Shaping a nanobody against a HicB-like antitoxin

The starting design is a 124-residue nanobody set against the helices and neighbouring strand of a HicB-like antitoxin domain protein from a marine sediment metagenome. All structures and outcomes here are computed from models of the interface, not measured.

Target: MEIQTLSWAVYQDETTDGGTCFVCKDLDLDGCMGQGQTSEEAVADWVGARAEFLASMREDGISVSGYIDI

Starting nanobody: QVQLVESGGSLVQPGGSLRLSCAASGRTSDIAVVGWFRQAPGKEREFVAAIVWSGGSANYADSAKGRFTLSRDNTKNTVYLQMNSLKPDDTAVYYCAAYVYTDGDTGSVVTIYWGQGTQVTVSS

Predicted starting complex, target first:
């Protein structure tokens, strides 16, 4: 029996010019994240970025069977 | 096009519980994520919790962890936010949002559809 989980986090961060932004980070896929000036935009950016990340892995012949499709 | 209807918002005493519902209709097959956000008077809208439509993985803001539980009924297009141990600081309009794929092929373009909001008031 396979149990699949998806770990992710949404948090506020600081830009290099001292402003604020929000990050939605995939905790299972290193380097996969979304960003935005609002938390909802960061989540949307992450959803799109994750789909592209998995598609790139498939094109490179890397198995994606352990990751939940969203 | 996806439409969302929130319900369940009410006035409750501190320590009380509420369950919010977010019912989705329209092209629900392309929903990736449903999230809950809240906005108190004079504050910016903030993330509360979100659930991945397929598979049911949920993420919670620090303020919600341990008190709120997000779930989806597998047989319905409805997401529930169970809120326990409510505090005055939880007073806000709660909005659900659906993250919907709109590019057709790759899933790289996402549109956010919002509900109208439901008022939660926690007051002694």
């Amino acid at each position: 029996m396979e149990i699949q989980t998806l770990s992710w986090a949404v948090y506020q961060d600081e830009t290099t010019d001292g402003g604020t932004c929000f990050v939605c980070k995939d905790l299972d896929l290193d380097g996969c994240m979304g960003q935005g000036q609002t938390s909802e935009e960061a989540v949307a950016d992450w959803v799109g970025a994750r789909a592209e990340f998995l598609a790139s892995m498939r094109e490179d012949g890397i198995s994606v069977s352990g990751y939940i499709d969203i | 096009q996806v439409q969302l209807v929130e319900s369940g918002g009410s006035l409750v005493q501190p320590g009380g519980s509420l369950r919010l519902s977010c019912a989705a209709s329209g092209r629900t097959s392309d929903i990736a994520v449903v999230g809950w956000f809240r906005q108190a008077p004079g504050k910016e809208r903030e993330f509360v919790a979100a659930i991945v439509w397929s598979g049911g993985s949920a993420n919670y803001a620090d303020s919600a962890k341990g008190r709120f539980t997000l779930s989806r009924d597998n047989t319905k297009n409805t997401v529930y936010l169970q809120m326990n141990s409510l505090k005055p600081d939880d007073t806000a309009v709660y909005y659900c949002a659906a993250y919907v794929y709109t590019d057709g092929d790759t899933g790289s373009v996402v549109t956010i559809y919002w509900g109208q909001g439901t008022q939660v008031t926690v007051s002694s």

Residues are numbered sequentially along each chain, not by an antibody scheme. The nanobody's CDR2 lies along the target's L6, W8 and A9, while CDR3 covers the helical face from E40 to V47 and reaches I70 at the end of the chain. From the framework, F47 meets target V10, and F37, R45 and W114 gather around target E40, with R45 forming a salt bridge. Each mutant is compared with the parent, meaning the best design so far, and every substitution is in the nanobody.

What does Y99→K do in CDR3? The tyrosine rests against target E40, V43 and A44 and hydrogen-bonds to the E40 backbone. Predicted binding is sharply reduced, and the model cannot place the mutant with confidence. Although lysine might seem to suit an acidic neighbourhood, this site probably needs a broad ring to cover the helix.

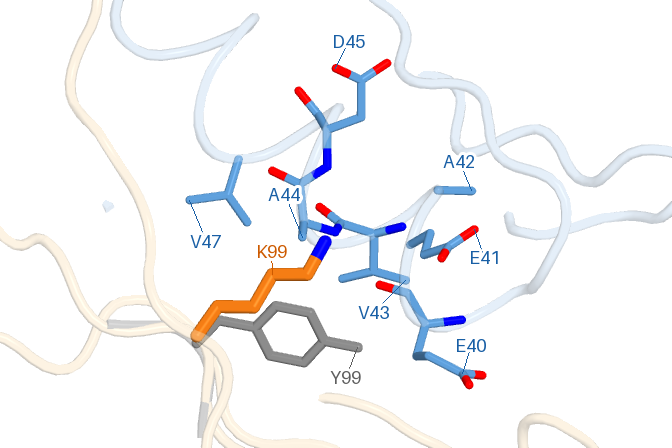
Y99→K overlaid on the parent's pose near target E40, V43 and A44, with the old side chain gray, the new one orange and target residues blue. Only one of the repeated predictions is pictured each time, with dashes for its possible hydrogen bonds; the discussion ignores those that don't recur across predictions.

How do A50→H, S54→F and Y101→I fare together? In CDR2, A50 touches target W8 and S54 grazes I68 and D69; in CDR3, Y101 lies against V47 and I70 and hydrogen-bonds to the I70 backbone. The mutant is less likely to bind, by the model. No reliable pose emerges. Crowding at W8 or loss of the tyrosine could be responsible, but the effects cannot be separated.

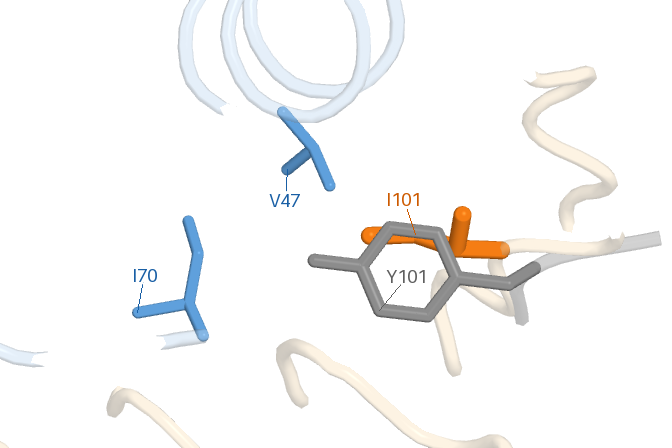
Y101→I overlaid on the parent's pose, beside target V47 and I70.

What comes of combining V33→I, S57→W, N59→Y and V110→L? V33 in CDR1 brushes target V43, W46 and V47. S57 touches L6 and hydrogen-bonds to its backbone, N59 does the same with W8 while also touching A9, and V110 meets A44 and V47. Predicted binding is improved, and this mutant becomes the parent.

W57 gives up the hydrogen bond but spans target L6 and I68, and Y59 extends to V10, bonding to its backbone. I33 stays in light contact and L110 rests on V47, while A50 loses W8 and V52 loses I70. Wider coverage of nonpolar surface may explain the gain, though no single substitution can claim it.

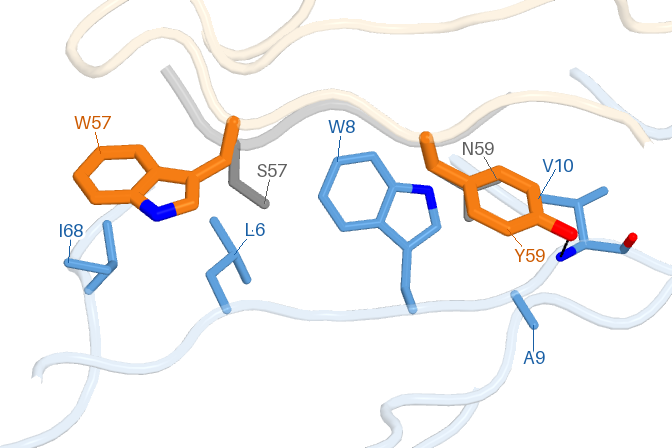
N59→Y and S57→W with target L6, W8, A9, V10 and I68.

What happens with S108→K, where the CDR3 serine hydrogen-bonds to target E52? Predicted binding is essentially unchanged, so the parent stays. The lysine finds no lasting partner, even with a glutamate nearby, which suggests that the serine's bond contributes little.

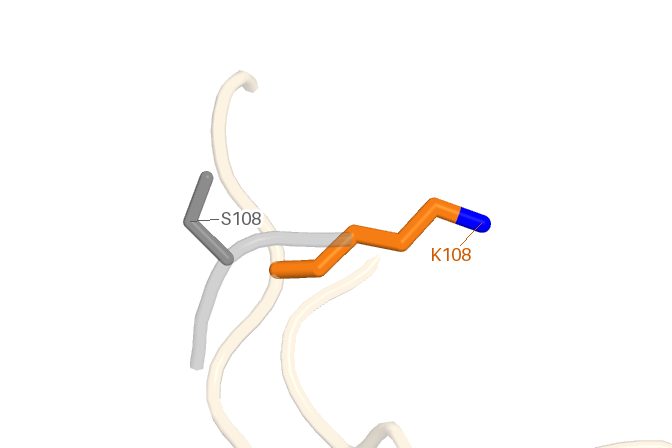
S108→K, with the parent overlaid on the mutant's pose and no target residue close enough to draw.

How does the design respond to Y101→L alone? In the parent, this tyrosine touches target I70 and hydrogen-bonds to its backbone. The model makes the mutant much less likely to bind. Leucine holds no consistent contact with the target, so hydrophobicity alone seems insufficient: the position probably needs tyrosine's reach, its hydroxyl or both.

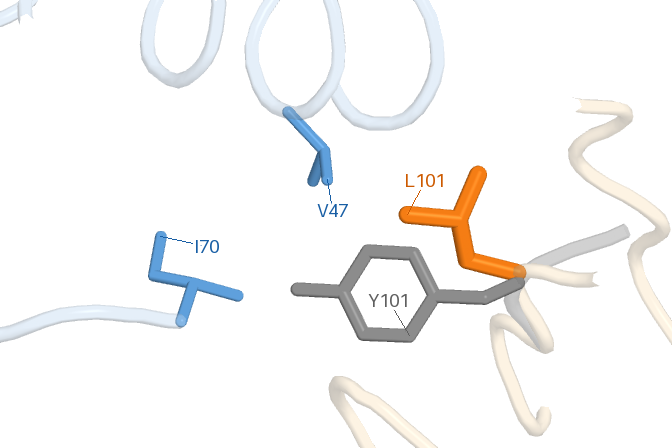
Y101→L near target V47 and I70.

And Y99→W, replacing the ring that covers target E40, V43 and A44 and bonds to the E40 backbone? Predicted binding improves, and W99 is carried forward. Tryptophan keeps the same partners and the hydrogen bond. Elsewhere A50 regains target W8, while F37, F47 and V52 lose touch with S39, V10 and W8 respectively. The larger ring plausibly covers the helix more fully while still offering a hydrogen-bond donor.

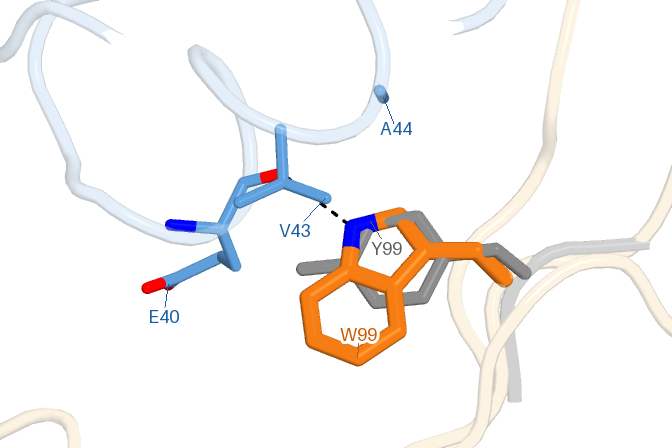
Y99→W against target E40, V43 and A44.

What is the effect of A58→L, W99→M and S108→R? A58 skims target W8, W99 holds the helix as just described, and S108 now lies against G48 and E52. Predicted binding is reduced. L58 remains marginal and R108 touches E52 without a salt bridge. M99 keeps the tryptophan's neighbours but not its hydrogen bond. Losing that bond and the ring is a likely cost, though the other substitutions may contribute.

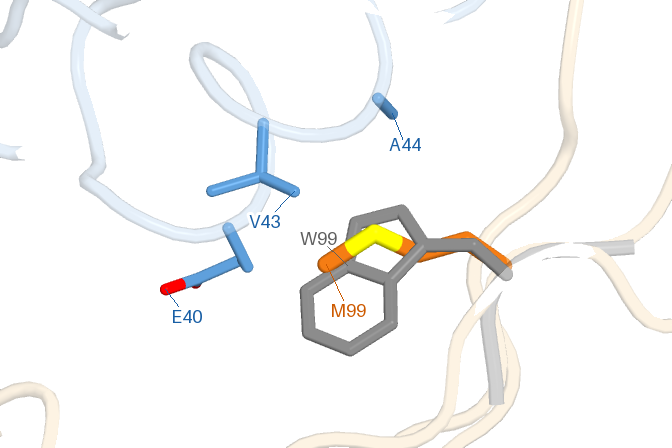
W99→M against target E40, V43 and A44.

What follows from I112→E, at a CDR3 position that leans on target E40? This mutant is far less likely to bind, by the model, which finds no dependable pose for it. The substitution brings a negative charge close to target E40 and E41, so repulsion is a reasonable explanation, along with the loss of a nonpolar contact.

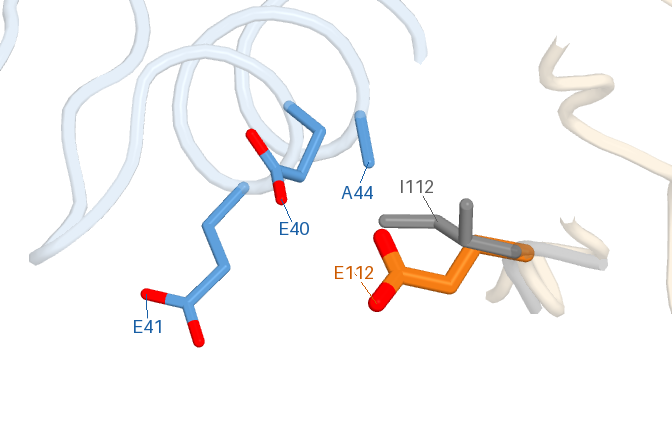
I112→E near target E40, E41 and A44.

Where do W57→L, Y59→R and Y101→I lead? W57 spans target L6 and I68, Y59 runs along W8, A9 and V10, and Y101 holds V47 and I70. Predicted binding falls steeply, leaving the pose uncertain. Three aromatic side chains go at once. Given the result with leucine at 101, losing that tyrosine may be enough, so little can be concluded about the other two.

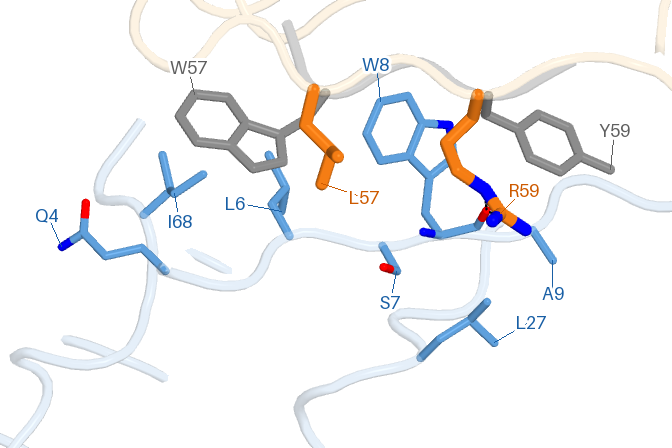
Y59→R and W57→L near target L6, W8, A9 and I68.

What about W57→F, Y101→F and L110→D? The tryptophan touches target L6 and I68, the tyrosine touches V47 and bonds to the I70 backbone, and the leucine covers A44 and V47. Predicted binding is greatly reduced, again without a trustworthy pose. Phenylalanine lacks tyrosine's hydroxyl, and aspartate puts a charge on a nonpolar patch near acidic residues. Either could matter, as could the smaller ring at 57.

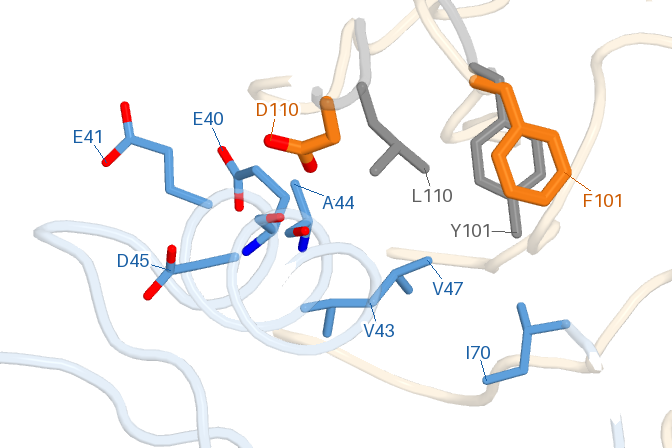
Y101→F and L110→D overlaid on the parent's pose, near target A44, D45, V47 and I70.

What does I51→L bring to a CDR2 position with no regular target contact? The mutant is about as likely to bind as the parent, by the model, and is not kept. L51 only grazes target W8, and the backbone of W57 gains a hydrogen bond to that residue. Such a conservative swap away from the main contacts probably alters little.

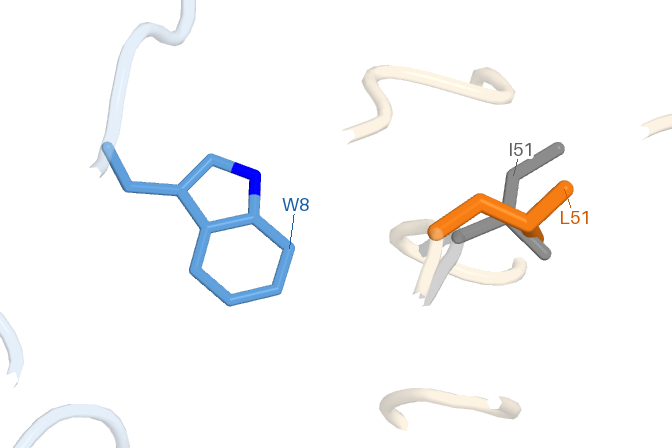
I51→L beside target W8.

How does Y59→N, the starting residue, compare? The tyrosine lies along target W8, A9 and V10 and bonds to the V10 backbone. Predicted binding drops. Asparagine touches only W8, without the hydrogen bond it made in the starting design, although F47 recovers V10. A polar amide with no partner may be a poor fit for this nonpolar stretch.

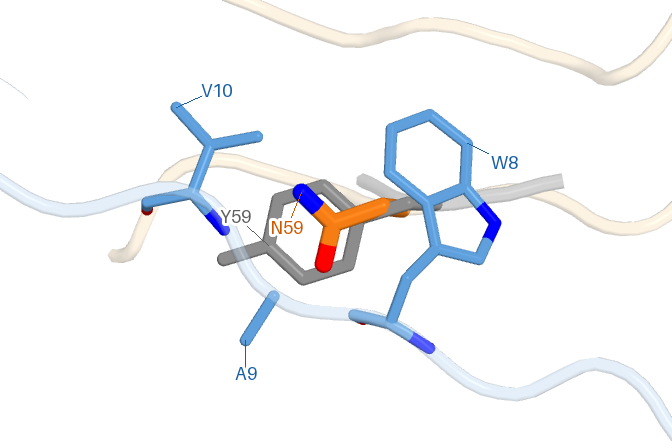
Y59→N with target W8, A9 and V10.

What if Y59→N comes with W99→Y, S108→H and L110→V? In the parent, Y59 covers target W8 to V10, W99 covers E40, V43 and A44, S108 meets G48 and E52, and L110 meets A44 and V47. By the model, binding becomes much less likely. N59 again touches only W8, while Y99 and V110 keep their predecessors' partners and H108 rests against A51 and E52. Asparagine at 59 and tyrosine at 99 each did less well in single comparisons, so their costs may add up.

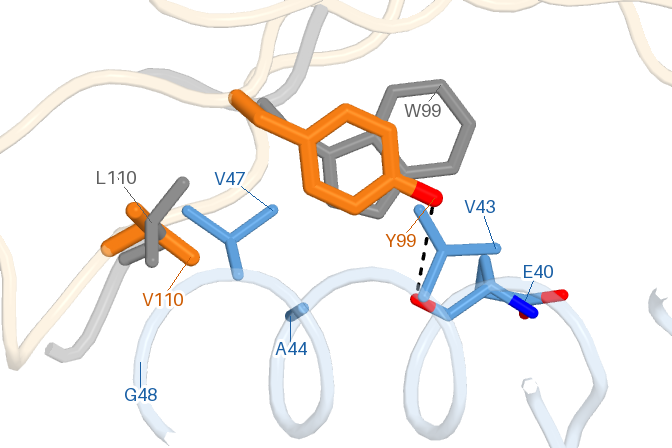
W99→Y and L110→V with target E40, V43, A44 and V47.

How does V52→Y play out in CDR2, where the valine sits against target L6 and I70? Predicted binding is strongly reduced, and the model settles on no convincing pose. Target L6, W8, W46, I68 and I70 surround this position, and the space that accommodates valine is probably too tight for tyrosine.

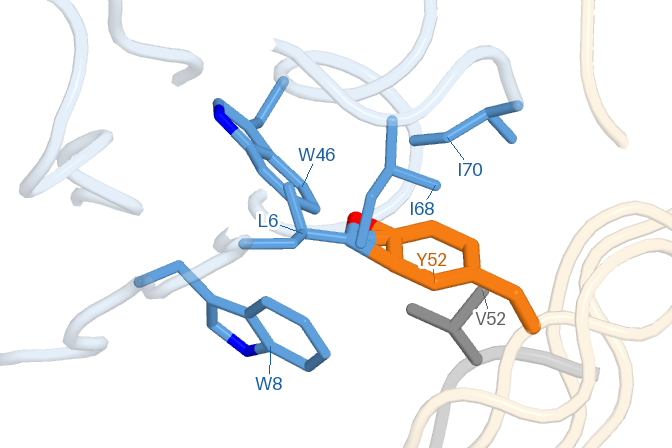
V52→Y among target L6, W8, W46, I68 and I70.

What results from I33→P, A50→P, S54→D and I112→V? I33 lightly touches target W8, V43, W46, V47 and I70; A50 meets W8, S54 skims D69, and I112 leans on E40. The mutant is far less likely to bind, by the model. Both prolines contact W8, P33 also meets W46 and V47, V112 keeps E40, and D54 has no stable partner. The pose shifts, taking V52 and W57 off target L6 and F37 off E40. The prolines may distort the backbone, though aspartate near target D69 could also contribute.

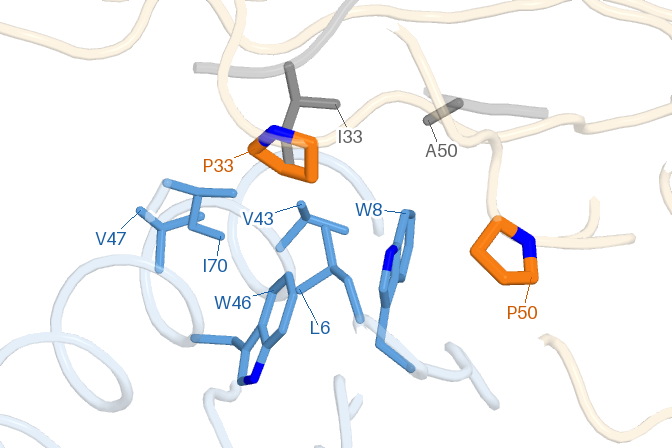
I33→P and A50→P near target W8, W46 and V47.

What does Y59→V make of the tyrosine's site along target W8, A9 and V10? Predicted binding holds about level, and the parent is retained. Valine touches W8 and A9 but loses V10 and the hydrogen bond. Meanwhile I33 and V52 close on target W8, and F47 takes up V10. The ring and its bond thus appear dispensable, and the contrast with asparagine suggests that nonpolar character matters more here than size.

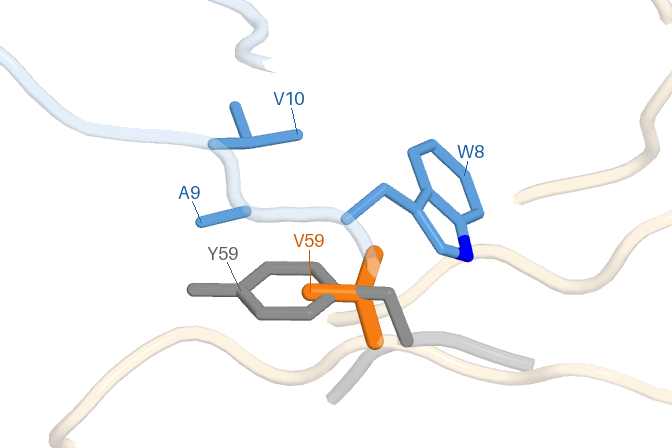
Y59→V with target W8, A9 and V10.

How do Y59→A, G107→R and I112→M work together? Y59 covers target W8 to V10, G107 in CDR3 just brushes G48 and A51, and I112 leans on E40. Predicted binding is improved, making this mutant the parent. A59 touches only W8, M112 stays on E40, and R107 makes no persistent contact. As with valine at 59, I33 and V52 meet W8 and F47 meets V10; Y101 loses V47. These contacts do not clearly explain the gain or show which substitution provides it.

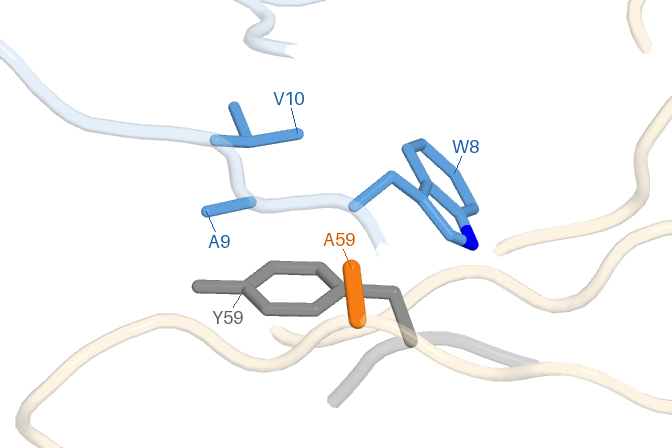
Y59→A with target W8, A9 and V10.

That mutant is the best design overall. It carries V33→I, S57→W, N59→A, Y99→W, G107→R, V110→L and I112→M, has a confidently modelled interface, and is predicted to be far more likely to bind than the starting nanobody.

Final nanobody: QVQLVESGGSLVQPGGSLRLSCAASGRTSDIAIVGWFRQAPGKEREFVAAIVWSGGWAAYADSAKGRFTLSRDNTKNTVYLQMNSLKPDDTAVYYCAAWVYTDGDTRSVLTMYWGQGTQVTVSS

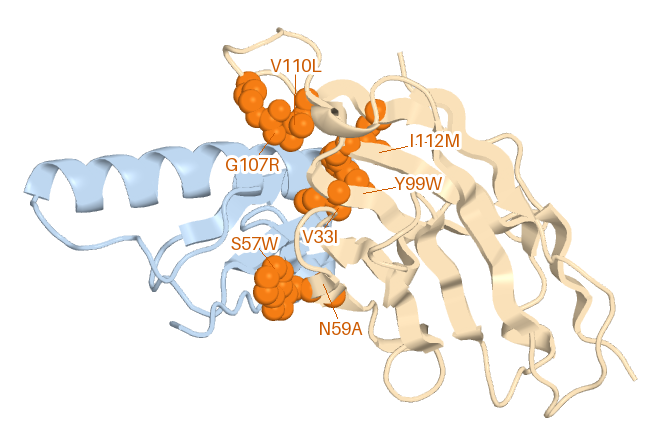
The final complex, with the target pale blue, the nanobody pale orange and side chains that differ from the start as orange spheres.

On the target's helix, the predictions favor a large aromatic hydrogen-bond donor at nanobody position 99, with tryptophan the best tried, covering E40, V43 and A44. They favor tyrosine at 101 to hold target I70 and its backbone. Nonpolar side chains at 110 and 112 complete this face, while framework R45 pairs with target E40.

Around target W8, the favored design places compact nonpolar residues: I33, A50, V52 and A59. Its W57 spans target L6 and I68, although that residue's contribution is never isolated. Position 59 accepts tyrosine, valine or alanine, and the swaps to leucine at 51 and lysine at 108 make little predicted difference.

The predictions argue against lysine at 99, leucine at 101, a bulky ring at 52, asparagine at 59 and a negative charge at 112. Aspartate at 110 and prolines at 33 and 50 are also suspect, though seen only in combinations. Acidic as this target is, the models mainly favor well-fitted nonpolar contact, anchored by hydrogen bonds to its backbone.